Client: How does a binder cope with a site where greasy leucine, valine and methionine side chains lie among charges of both signs? My target is an SCP2 domain-containing protein from Alphaproteobacteria: MTLQELADRITTNLQNKDVAEGLIDLHLTDMGHVHVDLTKKTAKAADAGLQGPNSYVEISSDNLKKIRDGQLHPAMALMTRKIKVRGDLELVGQVAKLMKS

My starting binder is a nanobody, numbered sequentially along its chain, as is the target: EVQLVESGGGLVQPGGSLRLSCTTSTSLKYFIRLGWYRQAPGKQRELVASIILFGGPNYADSMKGRFTISRDNARNTVFLEMNNLTTEDTAVYYCNAKRDSDDAPSEDYWGQGTQVTVSS

Computed backbone of the complex, before any changes:
Amino acid sequence: MTLQELADRITTNLQNKDVAEGLIDLHLTDMGHVHVDLTKKTAKAADAGLQGPNSYVEISSDNLKKIRDGQLHPAMALMTRKIKVRGDLELVGQVAKLMKS
Amino acid sequence: EVQLVESGGGLVQPGGSLRLSCTTSTSLKYFIRLGWYRQAPGKQRELVASIILFGGPNYADSMKGRFTISRDNARNTVFLEMNNLTTEDTAVYYCNAKRDSDDAPSEDYWGQGTQVTVSS
């Protein structure tokens, strides 16, 4: 999955959802950034991190795939430092719920 | 500096109930883990219950079904509801909160504890 394909999936999953407002910087350590705008319900691939995000999430593309494939639980990824989070974690939790099928 | 203040401890008879509260000096939404630990005299501190980001509540096996952890984000408060208490639940109960930080000096914050005594 490319970074743009991930951004497009997030944008699609945000439609018709009641989510909090805010900005998330999703950093795929091996690929780049996705700037998630929960207020506009859009996500966009970018080379650089978002300036002044409400929340920051850092994960490798391999670990994100393992989470999506059910091979790694997000709570375990957090406890083993395979995912790092900062800022307003309510926003992070809302996006994580939207990524489940 | 994050401060945690526990309250609600006290003396209760076996079979009784207590509700512990832990109020934080900052919003709960910045913590990746919130929890309760306890320590009886002569024993090691042990996990009672926790809430972890991306996970549901977790309980030590001996507390399962009797204790409930919850949070009220509007009041910056974490609760532990304890039911069907026995003398083996006598301990000091500590609130714990963990903030995510890459290299920050302090990741864990602890309250000073509240005494729970279960006695006839």

Consultant: It has to cover nonpolar surface while leaving charged groups either water or a partner. Every structure and binding outcome here is computed rather than measured.

Client: Is binding preserved in the D100L variant, in the binder's CDR3 loop?

Consultant: No, it's predicted to be reduced. D100 hydrogen-bonds to the backbone of target V85, which leucine's side chain cannot do. That may explain the loss, though the variant has no reliable pose.

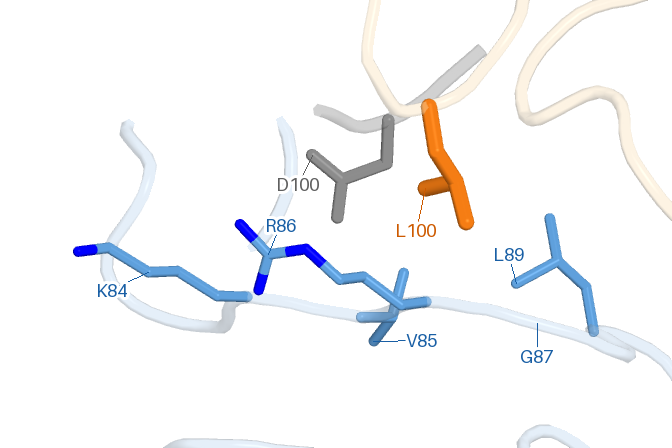
D100L near target V85 and R86, with the old side chain gray, the new one orange and target residues blue. Only one of the repeated predictions is pictured each time, with dashes for its possible hydrogen bonds; some don't hold up in repeat predictions, and the text doesn't count them.

Client: Does L53D with E107R give better affinity than the starting design has?

Consultant: No, far poorer predicted affinity, with an uncertain pose. In CDR2, L53 rests against target L78 and L89, while CDR3's E107 has no stable contact. Putting a charge against leucines is the likelier problem, but neither mutation is tested alone.

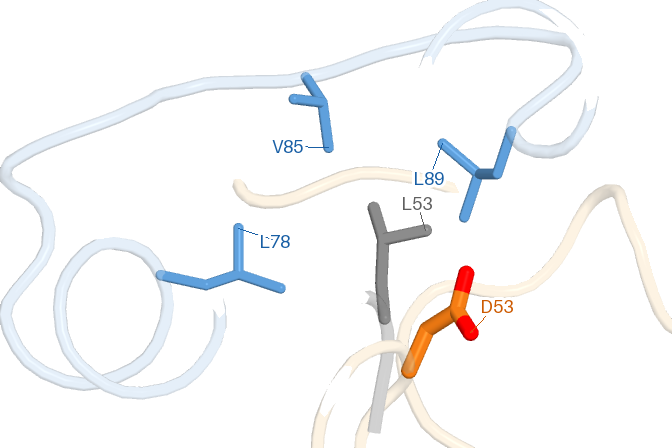
L53D beside target L78, V85 and L89.

Client: Is I32T, in CDR1, enhancing, neutral or detrimental?

Consultant: Strongly detrimental to predicted affinity. I32 also lies against target L78 and L89. The variant cannot be placed reliably, but threonine is probably too small and polar for that patch.

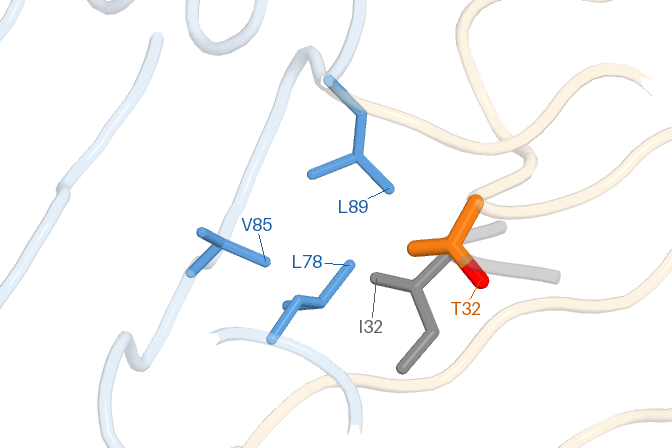
I32T beside target L78, V85 and L89.

Client: Imagine only I32V and F54I differ. How would affinity compare?

Consultant: It's predicted to be lower, so the starting sequence remains our working design. CDR2's F54 nestles among target P74, A75, I83, V92 and A96. Both mutations shrink nonpolar side chains and may leave gaps, though the pose is uncertain and their effects are inseparable.

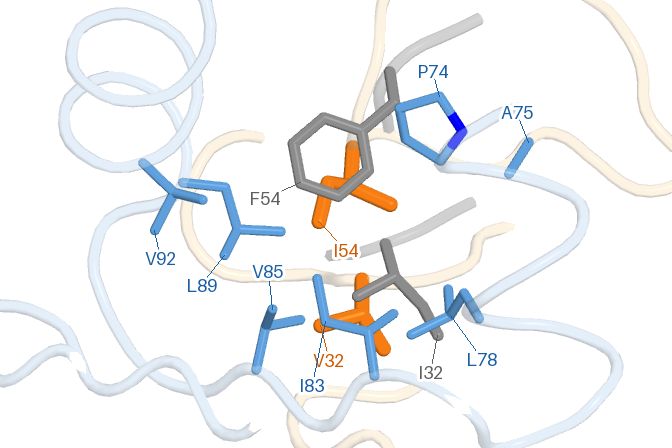
I32V and F54I among target P74, L78, L89 and V92.

Client: How does G55L, in CDR2, change affinity?

Consultant: Probably very little, by prediction, so glycine stays. Leucine leans on target A75, which glycine only grazes, but the added contact brings no evident benefit.

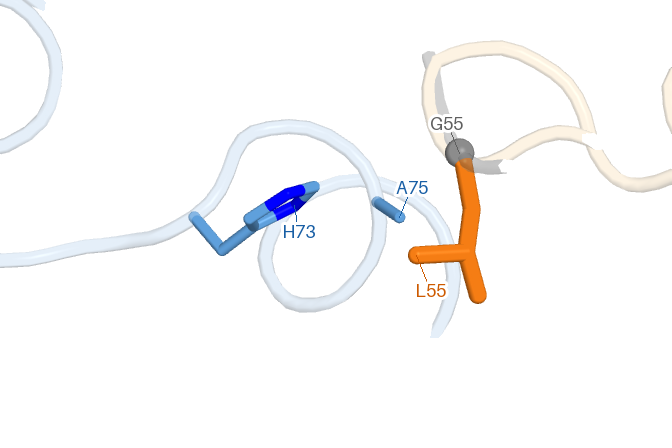
G55L near target H73 and A75.

Client: Is binding preserved with L53Y?

Consultant: Preserved and improved in the prediction, making this the working design. Tyrosine keeps target L89 but gives up L78. Binder F54 shifts from target A75 to L78, binder I52 picks up A75, and binder D100 meets target R86. This repacking seems to outweigh the hydrogen bonds lost from binder N73 and D100 to target E90 and V85.

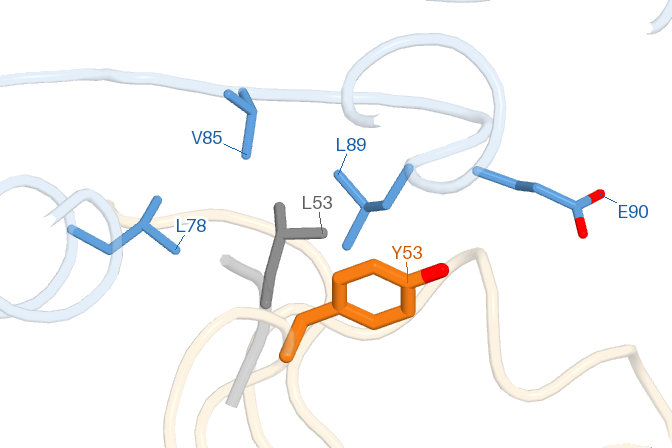
L53Y beside target L78, L89 and E90.

Client: Does G55F give better affinity than this working design has?

Consultant: No, poorer predicted affinity. The ring reaches target A75 and L78, but binder I52 loses A75, and binder F54 trades target P74 for L89. The newcomer appears to displace its neighbors.

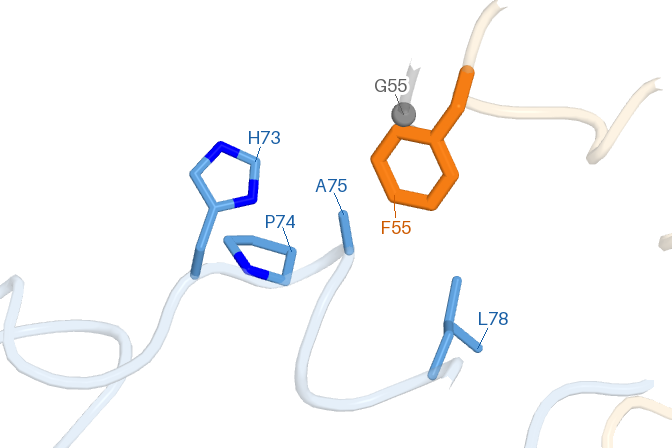
G55F near target P74, A75 and L78.

Client: How would you classify F54Y?

Consultant: Strongly detrimental to modelled binding, with no dependable pose. F54 sits among target P74, L78, V92 and G93, where an added hydroxyl plausibly finds neither room nor a partner.

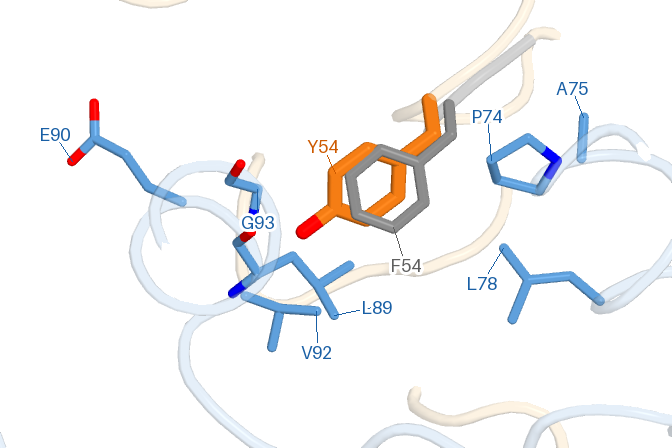
F54Y laid onto the earlier design's pose, among target P74, L78, V92 and G93.

Client: Suppose the only changes are F31Y and D100Y. How would affinity compare?

Consultant: It's predicted to be far lower, and the pose is unresolved. CDR1's F31 merely brushes target L89, whereas D100 now forms a salt bridge with target R86. Losing that charge pair is a plausible cause, though F31Y may contribute.

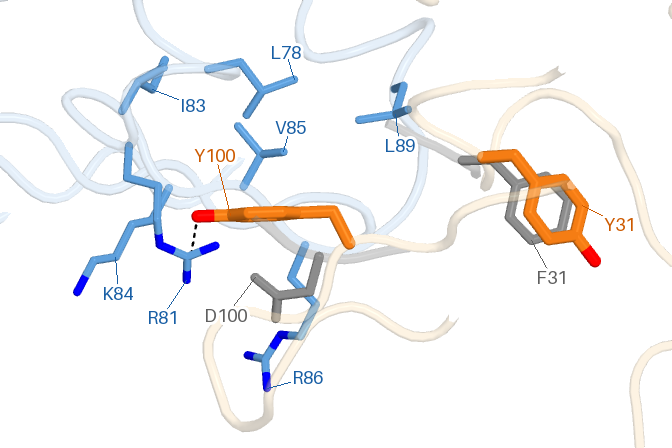
F31Y and D100Y near target V85, R86 and L89.

Client: How do D102G and S106L together change affinity?

Consultant: They probably raise it, according to the prediction, and both join the working design. In CDR3, G102 gives up aspartate's salt bridges to target K84 and R86, while L106 lies against target R81, where serine had no lasting contact. Binder D100 moves from target R86 to pair with R81 and touch K84, and binder R33 reaches target M79. Glycine's flexibility may let the loop resettle as leucine covers arginine's hydrocarbon stem, but neither mutation can take sole credit.

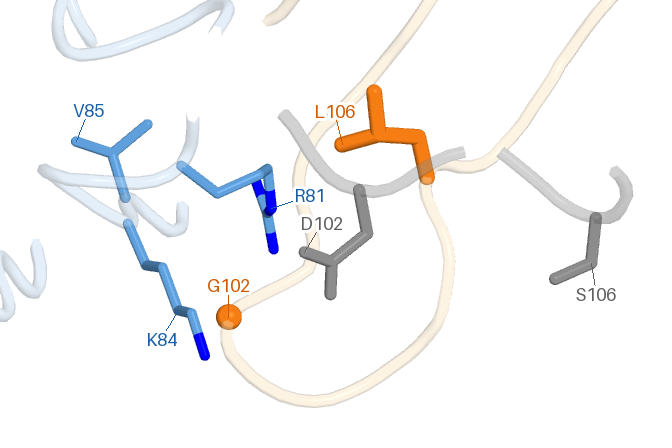
D102G and S106L near target R81, K84 and V85, with the old binder laid onto the new pose.

Client: Is binding preserved with the reversal Y53L?

Consultant: No, predicted binding is reduced, so tyrosine stays. Leucine regains target L78, and binder N73 its hydrogen bond to target E90. However, binder F54 loses target L78 and G93, and binder R33 loses target M79. Again, tyrosine seems to help by positioning other residues.

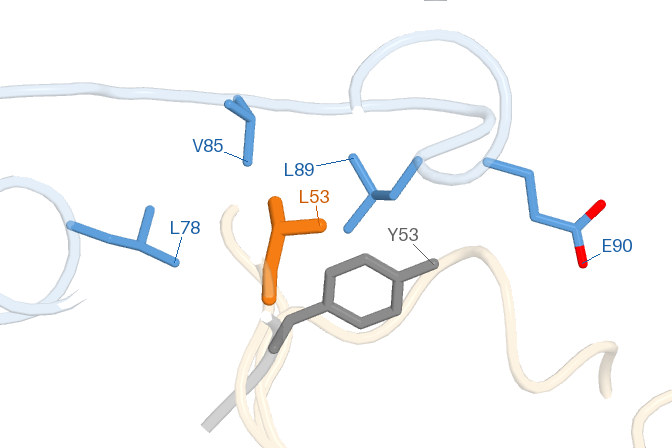
Y53L beside target L78, L89 and E90.

Client: Does A104T, in CDR3, give better affinity?

Consultant: No, about equal predicted affinity, so alanine stays. Alanine skims target R81, and threonine skims R81 and K84, apparently too lightly to matter.

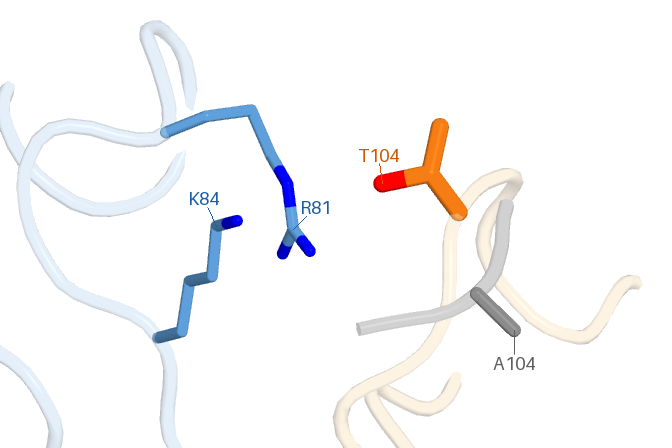
A104T near target R81 and K84.

Client: Is D100F enhancing, neutral or detrimental?

Consultant: Strongly detrimental to computed affinity. Phenylalanine still lies against target K84 and V85, but loses the salt bridge to R81 and the hydrogen bond to V85's backbone. Packing alone apparently cannot replace those polar interactions.

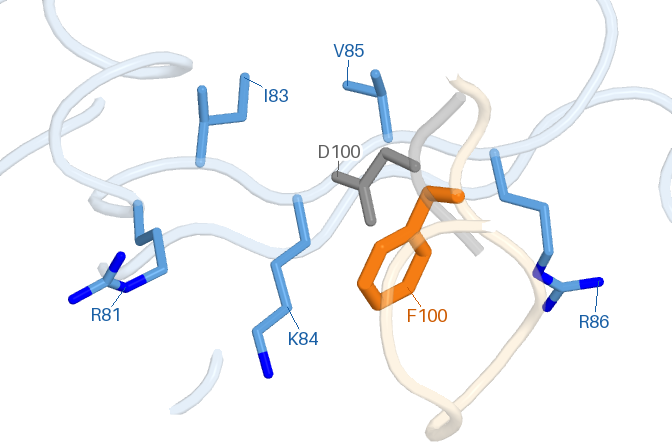
D100F beside target R81, K84 and V85.

Client: Imagine a variant differing only by F31L. How would it compare?

Consultant: Its predicted affinity is higher, and it becomes the working design. Either side chain only grazes target L89, and binder I32 loses its contact with target L78, so the contacts don't explain the gain.

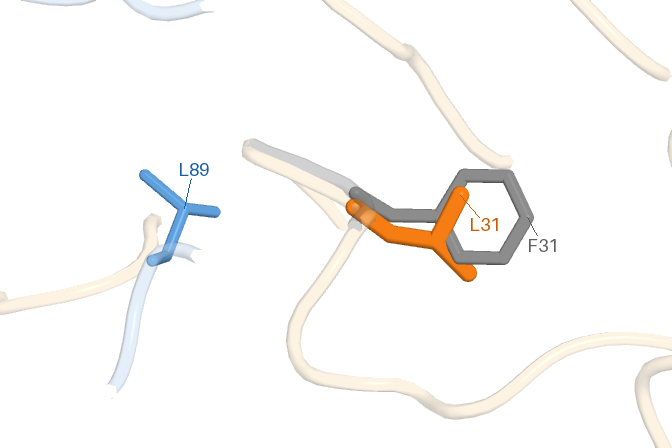
F31L near target L89.

Client: How does G55V change affinity?

Consultant: It probably lowers it, the prediction says. Valine presses on target H73 and A75, which glycine hardly reaches. Despite new contacts elsewhere, binder I52 loses target A75 and M79, and binder R33 also loses M79. As with G55F, bulk may dislodge I52, which was not yet engaged when G55L was tolerated.

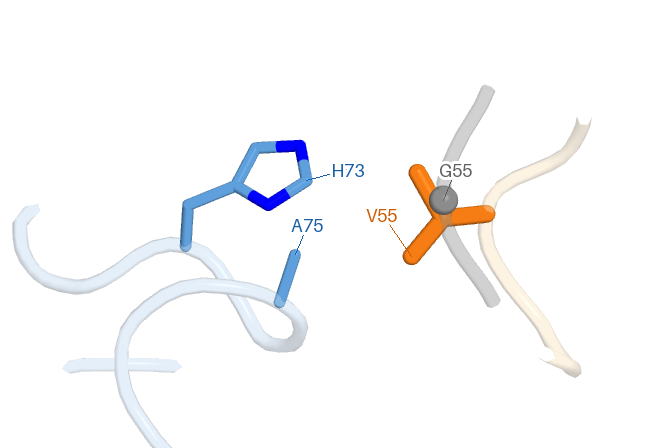
G55V beside target H73 and A75.

Client: Is binding preserved with Y30T, in CDR1?

Consultant: No, it's predicted to weaken. Tyrosine spans target G87 and D88, while threonine reaches only G87. Binder K29 also stops resting on D88. New bonds from binder K29 to target E90 and binder G102 to target V85 seem not to make up for the ring's coverage.

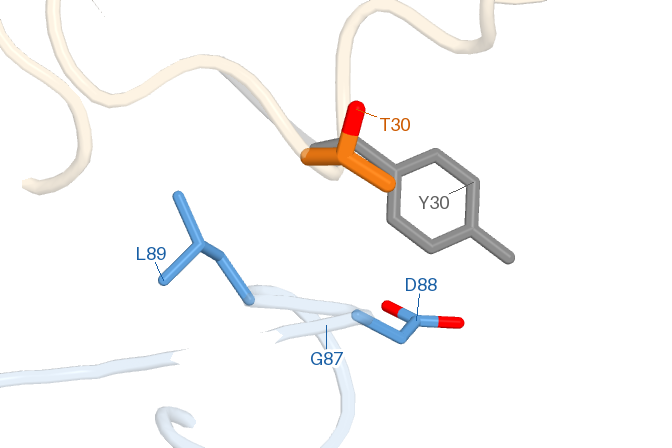
Y30T beside target G87 and D88.

Client: Does F54I alone give better affinity than the working design has?

Consultant: No, far poorer predicted affinity. Phenylalanine touches target P74, L78, L89, V92 and G93, and isoleucine retains only L78. The shorter, branched side chain presumably cannot fill this space between helices, and new hydrogen bonds elsewhere don't rescue it.

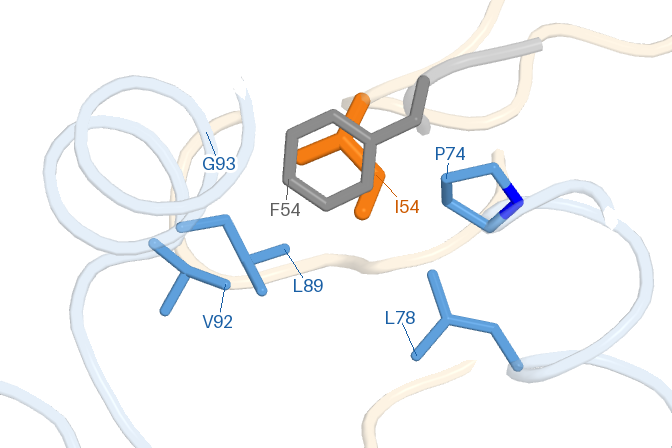
F54I among target P74, L78, L89, V92 and G93.

Client: How would you classify A104T now that the binder carries L31?

Consultant: Neutral in the prediction, so alanine remains. The backbone hydrogen bond to target R81 passes from binder A104 to binder D103, possibly an even exchange, and threonine itself makes only glancing contact.

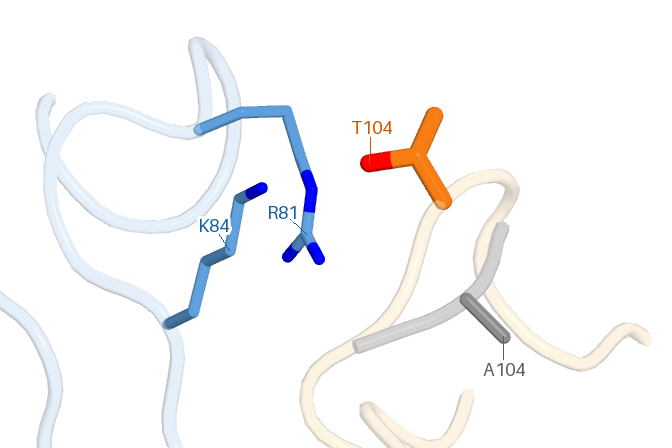
A104T beside target R81 and K84.

Client: Which design comes out best overall?

Consultant: The one carrying F31L, L53Y, D102G and S106L, which has a confidently modelled interface and is predicted to bind far better than the start: EVQLVESGGGLVQPGGSLRLSCTTSTSLKYLIRLGWYRQAPGKQRELVASIIYFGGPNYADSMKGRFTISRDNARNTVFLEMNNLTTEDTAVYYCNAKRDSGDAPLEDYWGQGTQVTVSS

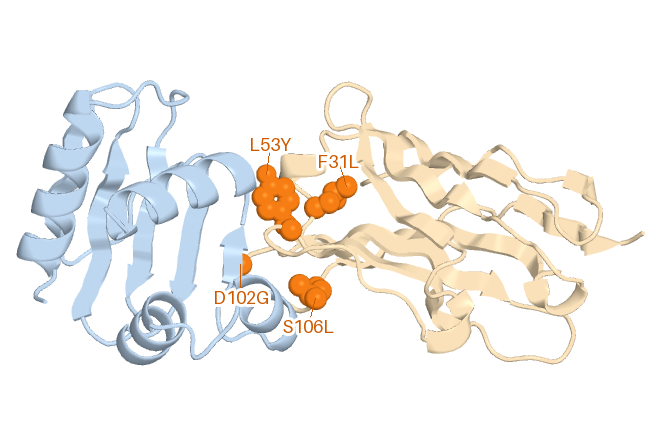
The whole final complex, with the target pale blue, the binder pale orange and side chains that differ from the start as orange spheres.

Client: So what does this target want from a binder?

Consultant: The predictions favor closely fitted, largely nonpolar side chains against its helices. Binder F54 fills the space around target P74, L78 and V92, binder I32 and Y53 cover target L89, and binder I52 meets target A75 and M79. Leucine is preferred to phenylalanine at binder position 31, for unclear reasons.

Around that patch, they favor matched charges with packing alongside. Binder K29 pairs with target D88, which binder Y30's ring also covers. Binder D100 engages target R81 and the V85 backbone, in a loop that does better with G102 and L106 together.

On the binder, they disfavor a small polar residue at 32, isoleucine or an added hydroxyl at 54, hydrophobic replacements at 100 and probably a negative charge at 53. Position 55 is best left as glycine, since the larger side chains tried there add contact without improving predicted binding.